# Changing a minibinder against tRNA pseudouridine synthase B

The target was tRNA pseudouridine synthase B from Bacteroidota, an enzyme that converts uridine to pseudouridine in transfer RNA. Its binding site centred on a helix and a neighbouring strand, with both hydrophobic and acidic side chains.

Target sequence: MTDEGIVFLIDKPYGWTSFDVVKKVRNALRVKKVGHAGTLDPLATGLLVVCAGKMTKQIDRYQSQEKEYEGTFVIGKTTESFDLEREIKDVSEIGHIQAEDLLAASTKLTGDLLQVPPMHSAIKKDGKRVYLAARKGETVEMDPRPVTVSDFEITGVNLPEVHFRIVCSKGTYIRSLARDFGELLGVGAYLSRLVRTRIGNLRLDDADQLPDLIEKLKEARHENP

Starting binder: SEEYYIKQIKGYIGSIQRFTRLLIEALEEENKMLFNIKLYILMIEYKTKKLIEIIEEFIEVIQ

Predicted structure:
Amino acid sequence: MTDEGIVFLIDKPYGWTSFDVVKKVRNALRVKKVGHAGTLDPLATGLLVVCAGKMTKQIDRYQSQEKEYEGTFVIGKTTESFDLEREIKDVSEIGHIQAEDLLAASTKLTGDLLQVPPMHSAIKKDGKRVYLAARKGETVEMDPRPVTVSDFEITGVNLPEVHFRIVCSKGTYIRSLARDFGELLGVGAYLSRLVRTRIGNLRLDDADQLPDLIEKLKEARHENP
Amino acid sequence: SEEYYIKQIKGYIGSIQRFTRLLIEALEEENKMLFNIKLYILMIEYKTKKLIEIIEEFIEVIQ
Repeated sequence: MTDEGIVFLIDKPYGWTSFDVVKKVRNALRVKKVGHAGTLDPLATGLLVVCAGKMTKQIDRYQSQEKEYEGTFVIGKTTESFDLEREIKDVSEIGHIQAEDLLAASTKLTGDLLQVPPMHSAIKKDGKRVYLAARKGETVEMDPRPVTVSDFEITGVNLPEVHFRIVCSKGTYIRSLARDFGELLGVGAYLSRLVRTRIGNLRLDDADQLPDLIEKLKEARHENP
Repeated sequence: SEEYYIKQIKGYIGSIQRFTRLLIEALEEENKMLFNIKLYILMIEYKTKKLIEIIEEFIEVIQ
């Protein structure tokens, strides 16, 4: 690794935490300072920015960038976490839902919003992380937070699946948009698939697959100790 | 600023292009998905309205 540090663009695998990726990279590099620049939920995939060495000082810069996501809401059903980490519950029939309803809901969720974050999140309240309380079945009251959704496009529908592309500010929870989308439609929803495709000007297309990156890092260490 | 308006205009044009492509693809499929065809028409109409609005705002600013 150079004296200047390095930035990795990684396609986070499904089911891994962002910390799992950091730990894997840190172990392959054998350096102390490795961090990521914006959490992805375990059931999300796509672009994770990982900084090593002196580049960890740049983490806040990457975290502040707008994000782009693609994914799928399932309407008519919901979960406690608004994703597949919790059991699916039926909410409503959806046969009355029309294309105009979907556009109206996405339009209301575009712009400057006050978003209530999900309990299953990394936010701290009273000195503890909220998601730990939620996993234990405890209830924590969540305060609304300002976010900007600069674009919310519905890109295809195969009901009950609604496919989307969303561009938003840091701190926007797509699981909260799933909840709010379902509430606006009156039928409930949850997030079934999420891919982060961009952070600022950094694109998923330029990211490494994690196993390939780890192999490259180990080979580079062996050849240039 | 002028950069703000140009960025917004490019964004709306890009969206219109994407939905036009999606509409053409949907119309060319043997199994017509009428819900999606209607959706893409609505999205094109919506984005075109937004494009016209932002261009009109830009013109007022540069007077």

The 63-residue binder laid its second helix across the target's Ala99, Leu103, Ile154 and Val157, while its first helix reached the target's Glu153. Every residue numbered above 63 here belongs to the target.

All structures and binding outcomes were computed predictions, not measurements. Each design was made from the running best, initially the starting binder.

## L39Y

The binder was changed by L39Y, and predicted binding was greatly impaired. Leu39 had rested against the target's Ala99 and Ile154. Tyrosine kept both and reached Leu103, but binder Met43 lost contact with Glu153. The larger ring may have crowded the interface.

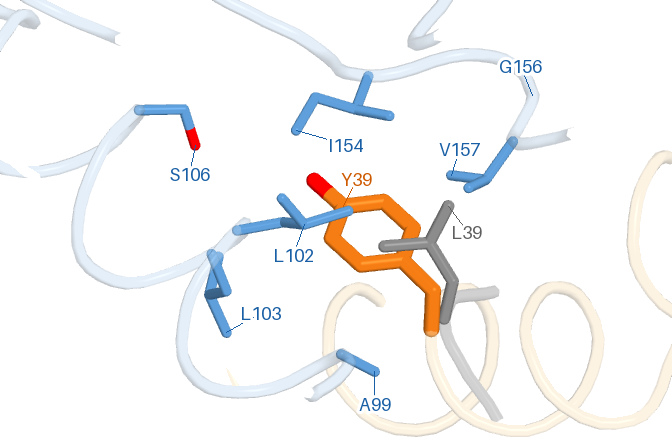
L39Y, with the old side chain gray, the new one orange and target residues, including Ala99, Leu103 and Ile154, blue. Throughout, dashed lines are the polar contacts of just the one model drawn; the text follows the consensus of the predictions, so the two can differ.

## F19N and M43N

After F19N and M43N, the binder showed a gain in predicted affinity, and both changes were carried forward. Phe19 had lain against the target's Glu153 and Ile154, and Met43 against Leu103 and Glu153. Now Asn19 hydrogen-bonded to Glu153, and Asn43 to the Ile154 backbone. Small amides probably suited this polar patch better than greasy side chains, though neither change was tested alone.

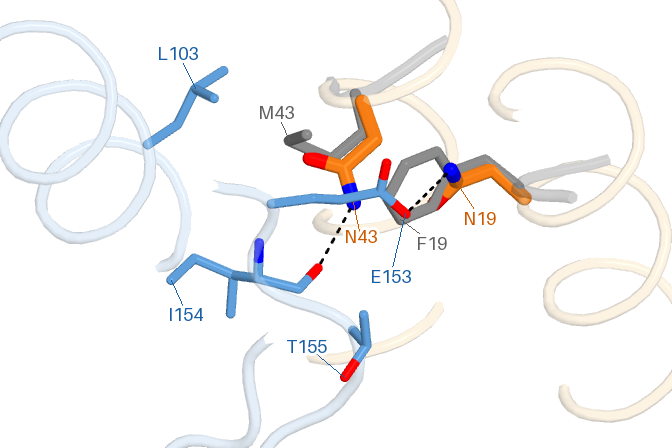
F19N and M43N beside target Leu103, Glu153, Ile154 and Thr155.

## N43R and Y46T

The N43R and Y46T variant was modelled as a much weaker binder than the running best. It gave up Asn43, the partner of the target's Ile154 backbone, and Tyr46, which covered Leu103 and Thr107. Neither replacement could be placed reliably, leaving the cause unresolved.

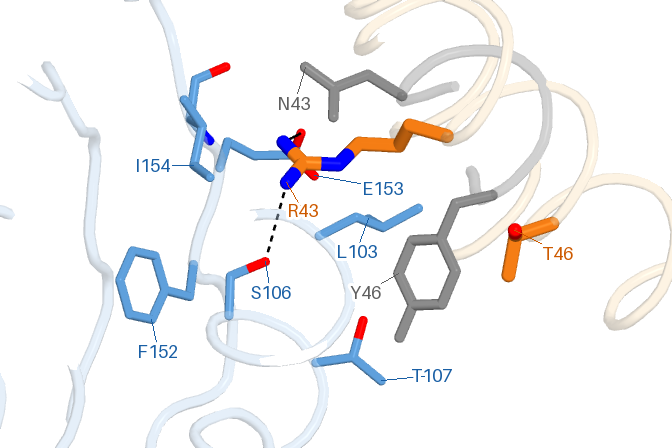
N43R and Y46T near target Leu103, Thr107, Glu153 and Ile154.

## K10I and N43Q

Changing the binder by K10I and N43Q impaired computed binding. Position 10 made no lasting target contact with either side chain. Gln43 kept the hydrogen bond to the target's Ile154 backbone and added packing there, while binder Lys47 lost its salt bridge to Glu153. This design alone could not separate the two changes.

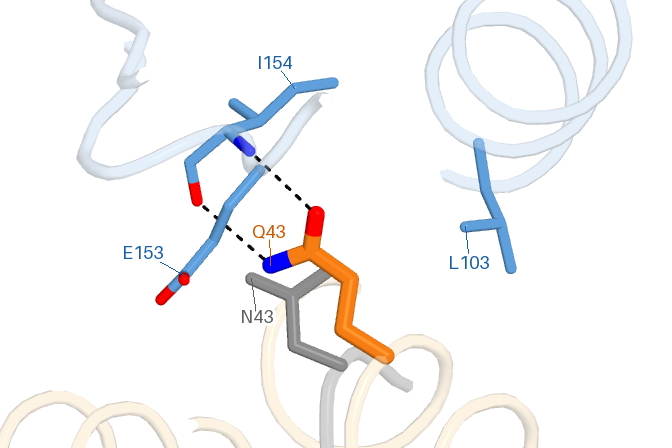
N43Q beside target Leu103, Glu153 and Ile154.

## N19D and F35W

After N19D and F35W, predicted affinity fell sharply, and the new side chains' positions were uncertain. Asn19 had hydrogen-bonded to the target's Glu153, which aspartate might repel. Phe35 had nestled among Gln98, Ala99, Leu102 and Val157, where tryptophan might be too bulky.

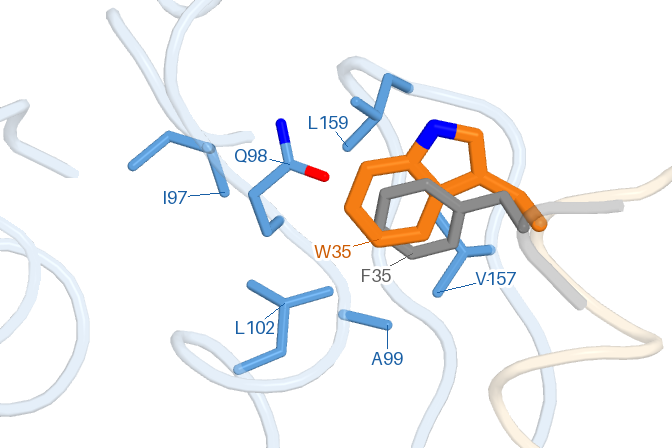
F35W among target Gln98, Ala99, Leu102, Val157 and Leu159.

## K7A

The K7A variant was predicted to bind about as strongly as the running best, which stayed in place. Alanine removed Lys7's salt bridge to the target's Glu66. That pairing apparently contributed little, as is common for salt bridges exposed to water.

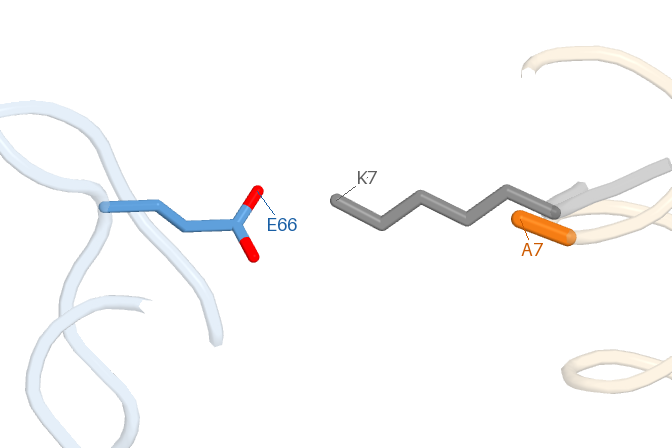
K7A beside target Glu66.

## N43H and Y46L

The binder was changed by N43H and Y46L, and modelled binding suffered. His43 touched the target's Ile154 without asparagine's backbone hydrogen bond, while Leu46 kept Leu103 but lost Thr107. Either loss could have mattered, and a new salt bridge from binder Arg18 to Asp151 evidently did not compensate.

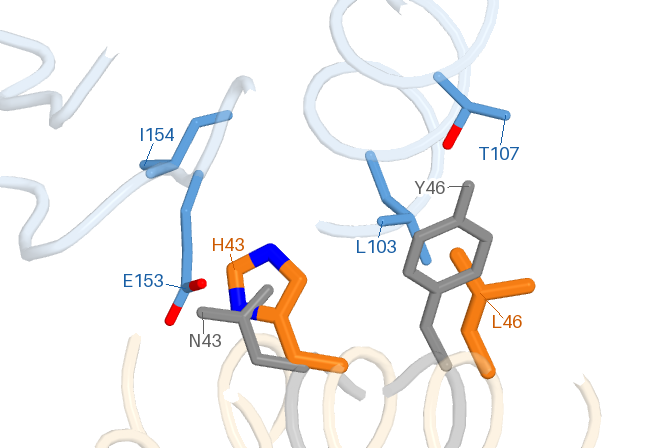
N43H and Y46L near target Leu103, Thr107, Glu153 and Ile154.

## N36F and K38L

After N36F and K38L, the binder showed a large loss in expected affinity. Asn36 had hydrogen-bonded to the target's Val157 backbone, and Lys38 had formed a salt bridge with Glu100. Hydrocarbon side chains can do neither, a plausible explanation, although no dependable geometry emerged to check it.

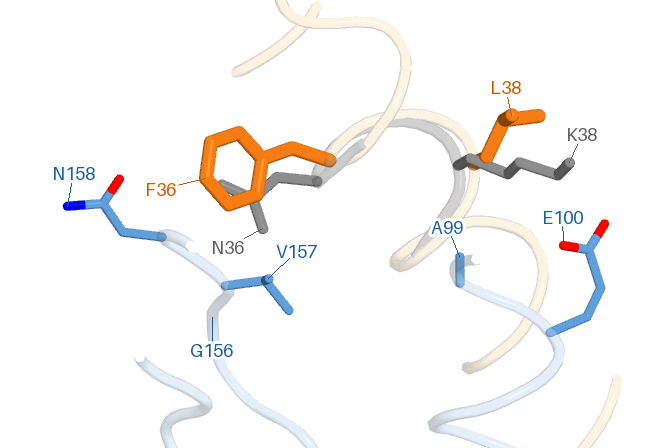
N36F and K38L near target Ala99, Glu100 and Val157.

## Y46Q

The Y46Q variant was a far weaker binder in the prediction. Glutamine hydrogen-bonded to the target's Thr107 but gave up tyrosine's packing against Leu103 and Thr107, and binder Lys47 lost its salt bridge to Glu153. This stretch of target helix seemed to favor a broad ring over a flexible polar group.

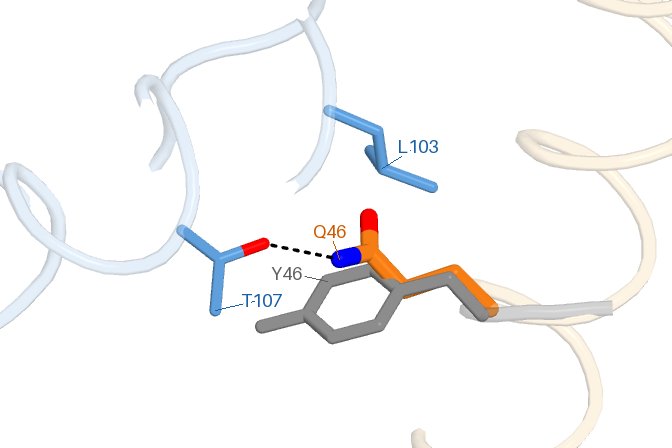
Y46Q beside target Leu103 and Thr107.

## N43Q

Changing the binder by N43Q alone had essentially no net effect on predicted binding, so Asn43 stayed. Either amide could hydrogen-bond to the target's Ile154 backbone. The contact shifts matched those of the earlier K10I and N43Q design, pointing to K10I as the liability there, for reasons the contacts did not reveal.

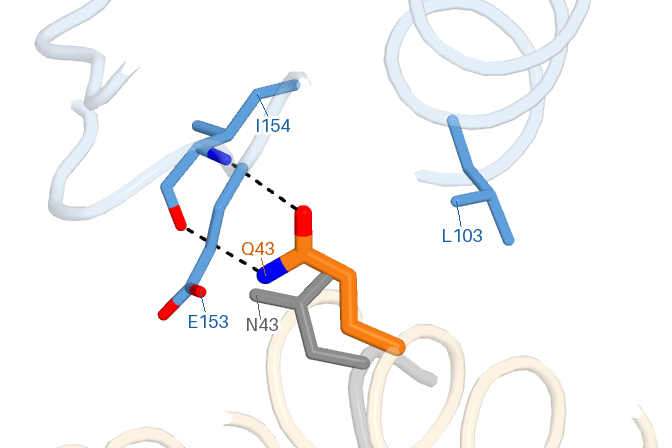
N43Q with target Leu103, Glu153 and Ile154.

## M33Y

After M33Y, the binder gained computed affinity and became the running best. Met33, in a binder loop, had only grazed the target's Val157, whereas tyrosine also brushed Asn158 and Leu159. Meanwhile, binder Tyr40 lost its hydrogen bond to the Thr155 backbone. Wider coverage may have helped, but such light contacts hardly explained the gain.

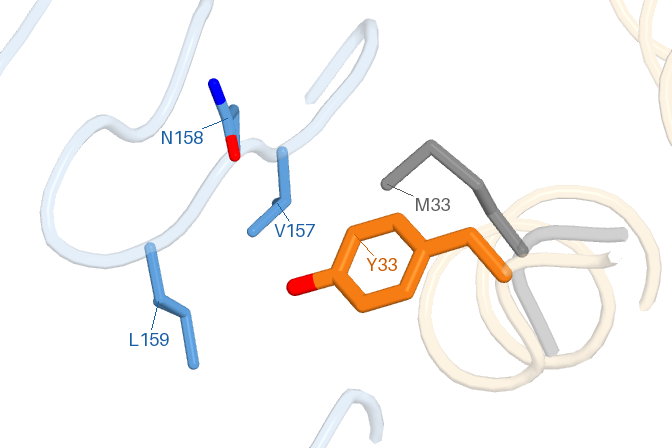
M33Y beside target Val157, Asn158 and Leu159.

## L22N and K47Y

The L22N and K47Y variant was predicted to be the stronger binder, and both changes were kept. Position 22 skimmed the target's Thr155 before and after. Lys47 had formed salt bridges with Asp151 and Glu153 but sat near the positive Arg165. Tyr47 lay against both acids and hydrogen-bonded to Asp151, while binder Ser15 gained a hydrogen bond to Arg165. Relief of charge repulsion may have contributed, though neither change was isolated.

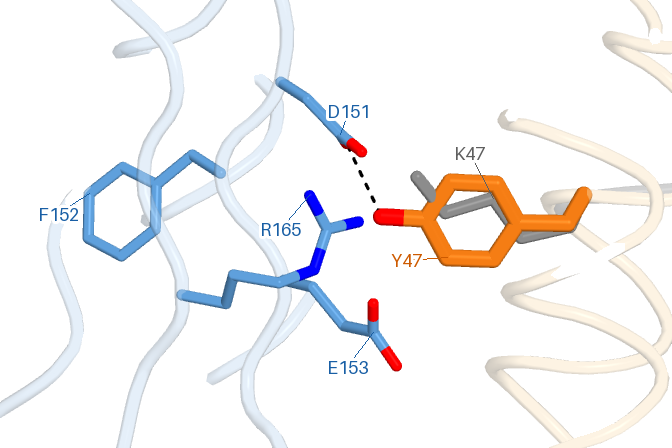
K47Y near target Asp151, Phe152, Glu153 and Arg165.

## F35Y and L39P

The binder was changed by F35Y and L39P, and predicted binding deteriorated badly, with neither residue reliably placed. Tyrosine added a hydroxyl where Phe35 had met a largely hydrophobic target patch. Proline may have distorted the binder's second helix where Leu39 had met the target's Ile154 and Gly156.

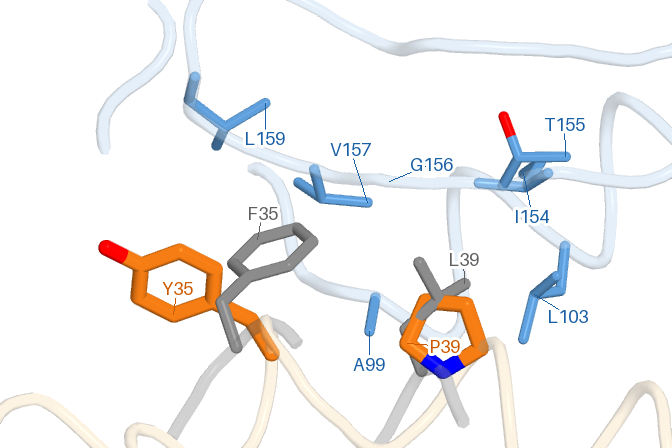
F35Y and L39P near target Ala99, Ile154, Gly156 and Val157.

## S15E and Y46H

After S15E and Y46H, modelled affinity dropped steeply. Ser15 had hydrogen-bonded to the target's Glu153 and Arg165. Glutamate formed a salt bridge with the arginine but brought negative charge close to Glu153. His46 lost what had become only light tyrosine contacts with Leu103, Thr107 and Thr110. Repulsion, lost coverage or both could have been responsible.

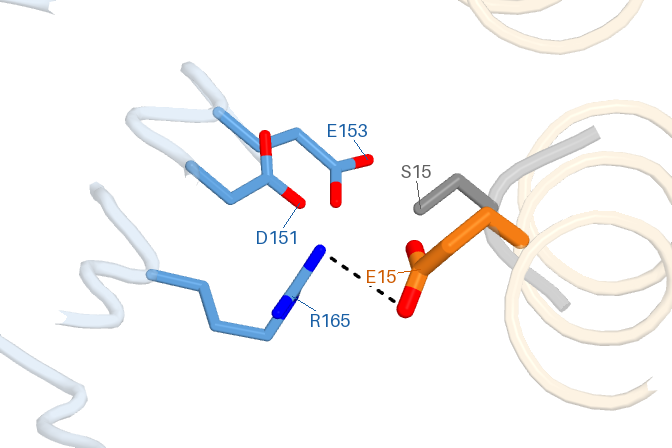
S15E near target Asp151, Glu153 and Arg165.

## Y33Q

The Y33Q variant was neither clearly stronger nor weaker in the prediction, so Tyr33 remained. Glutamine lost the faint contacts with the target's Val157, Asn158 and Leu159, suggesting that the earlier gain from M33Y had not depended on them.

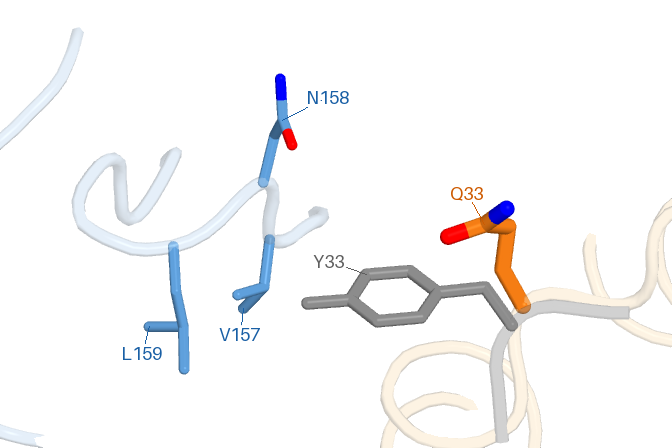
Y33Q beside target Val157, Asn158 and Leu159.

## Y40T

Changing the binder by Y40T impaired expected binding. Tyr40 had lightly touched the target's Thr155 and Gly156, while threonine made no consistent contact. That small loss may have mattered, or beta-branched threonine may have suited the binder's helix less well.

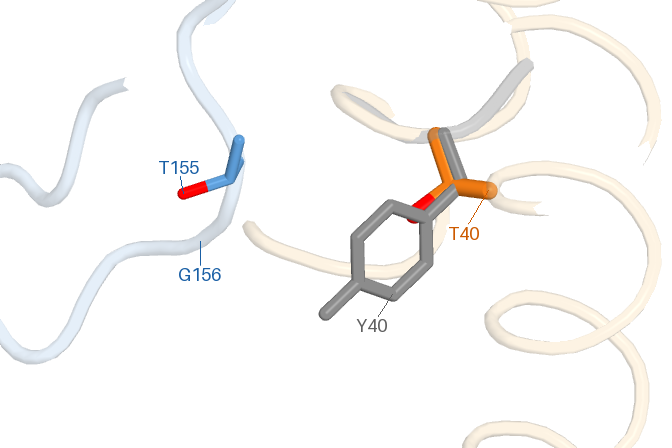
Y40T beside target Thr155 and Gly156.

## N19L and F35L

After N19L and F35L, predicted affinity fell far below that of the running best. Leu19 could not keep the hydrogen bond to the target's Glu153. Leu35 retained Val157 and Leu159 but lost Ile97, Gln98, Ala99 and Leu102. Binder Tyr33 made firmer contacts, apparently too little to offset these losses.

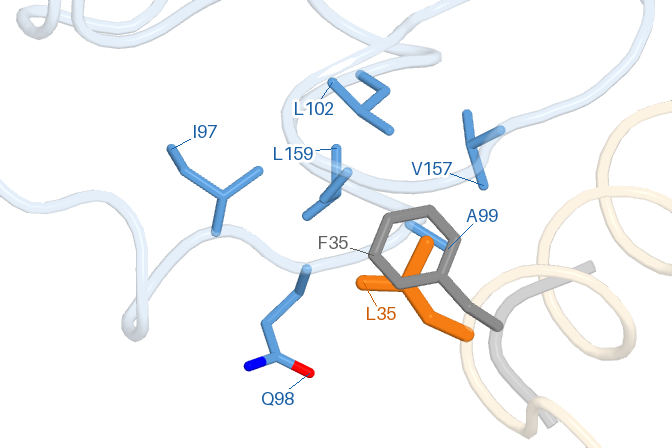
F35L among target Ile97, Gln98, Ala99, Leu102, Val157 and Leu159.

## What this target wants from a binder

The best design carried F19N, L22N, M33Y, M43N and K47Y. It was predicted to bind far better than the starting binder, with a confidently modelled interface.

Final sequence: SEEYYIKQIKGYIGSIQRNTRNLIEALEEENKYLFNIKLYILNIEYYTKKLIEIIEEFIEVIQ

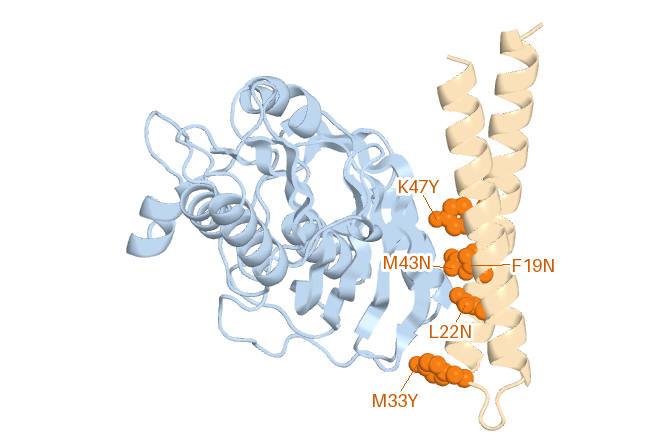
The final complex, with the target pale blue, the binder pale orange and side chains that differ from the start as orange spheres.

On the hydrophobic side of the site, the predictions favored binder Phe35 among the target's Ala99, Leu102, Val157 and Leu159, although Phe35 was only ever replaced alongside another change. Single changes supported Leu39 against Ile154, Tyr40 near Thr155 and Tyr46 near Leu103.

Along the target's strand, they favored neutral hydrogen-bonding side chains: binder Ser15 and Asn19 toward Glu153, Tyr47 toward Asp151, Asn36 toward the Val157 backbone, and asparagine or glutamine at 43 toward the Ile154 backbone. Most of this evidence came from paired changes. Binder Lys7 appeared dispensable, and position 33 accepted tyrosine or glutamine.

The predictions argued against tyrosine at binder position 39, threonine at 40 and giving up tyrosine at 46. More tentatively, they disfavored acids facing the target's Glu153, resizing Phe35, hydrophobic replacements at 10, 36 and 38, and proline in the binder's second helix.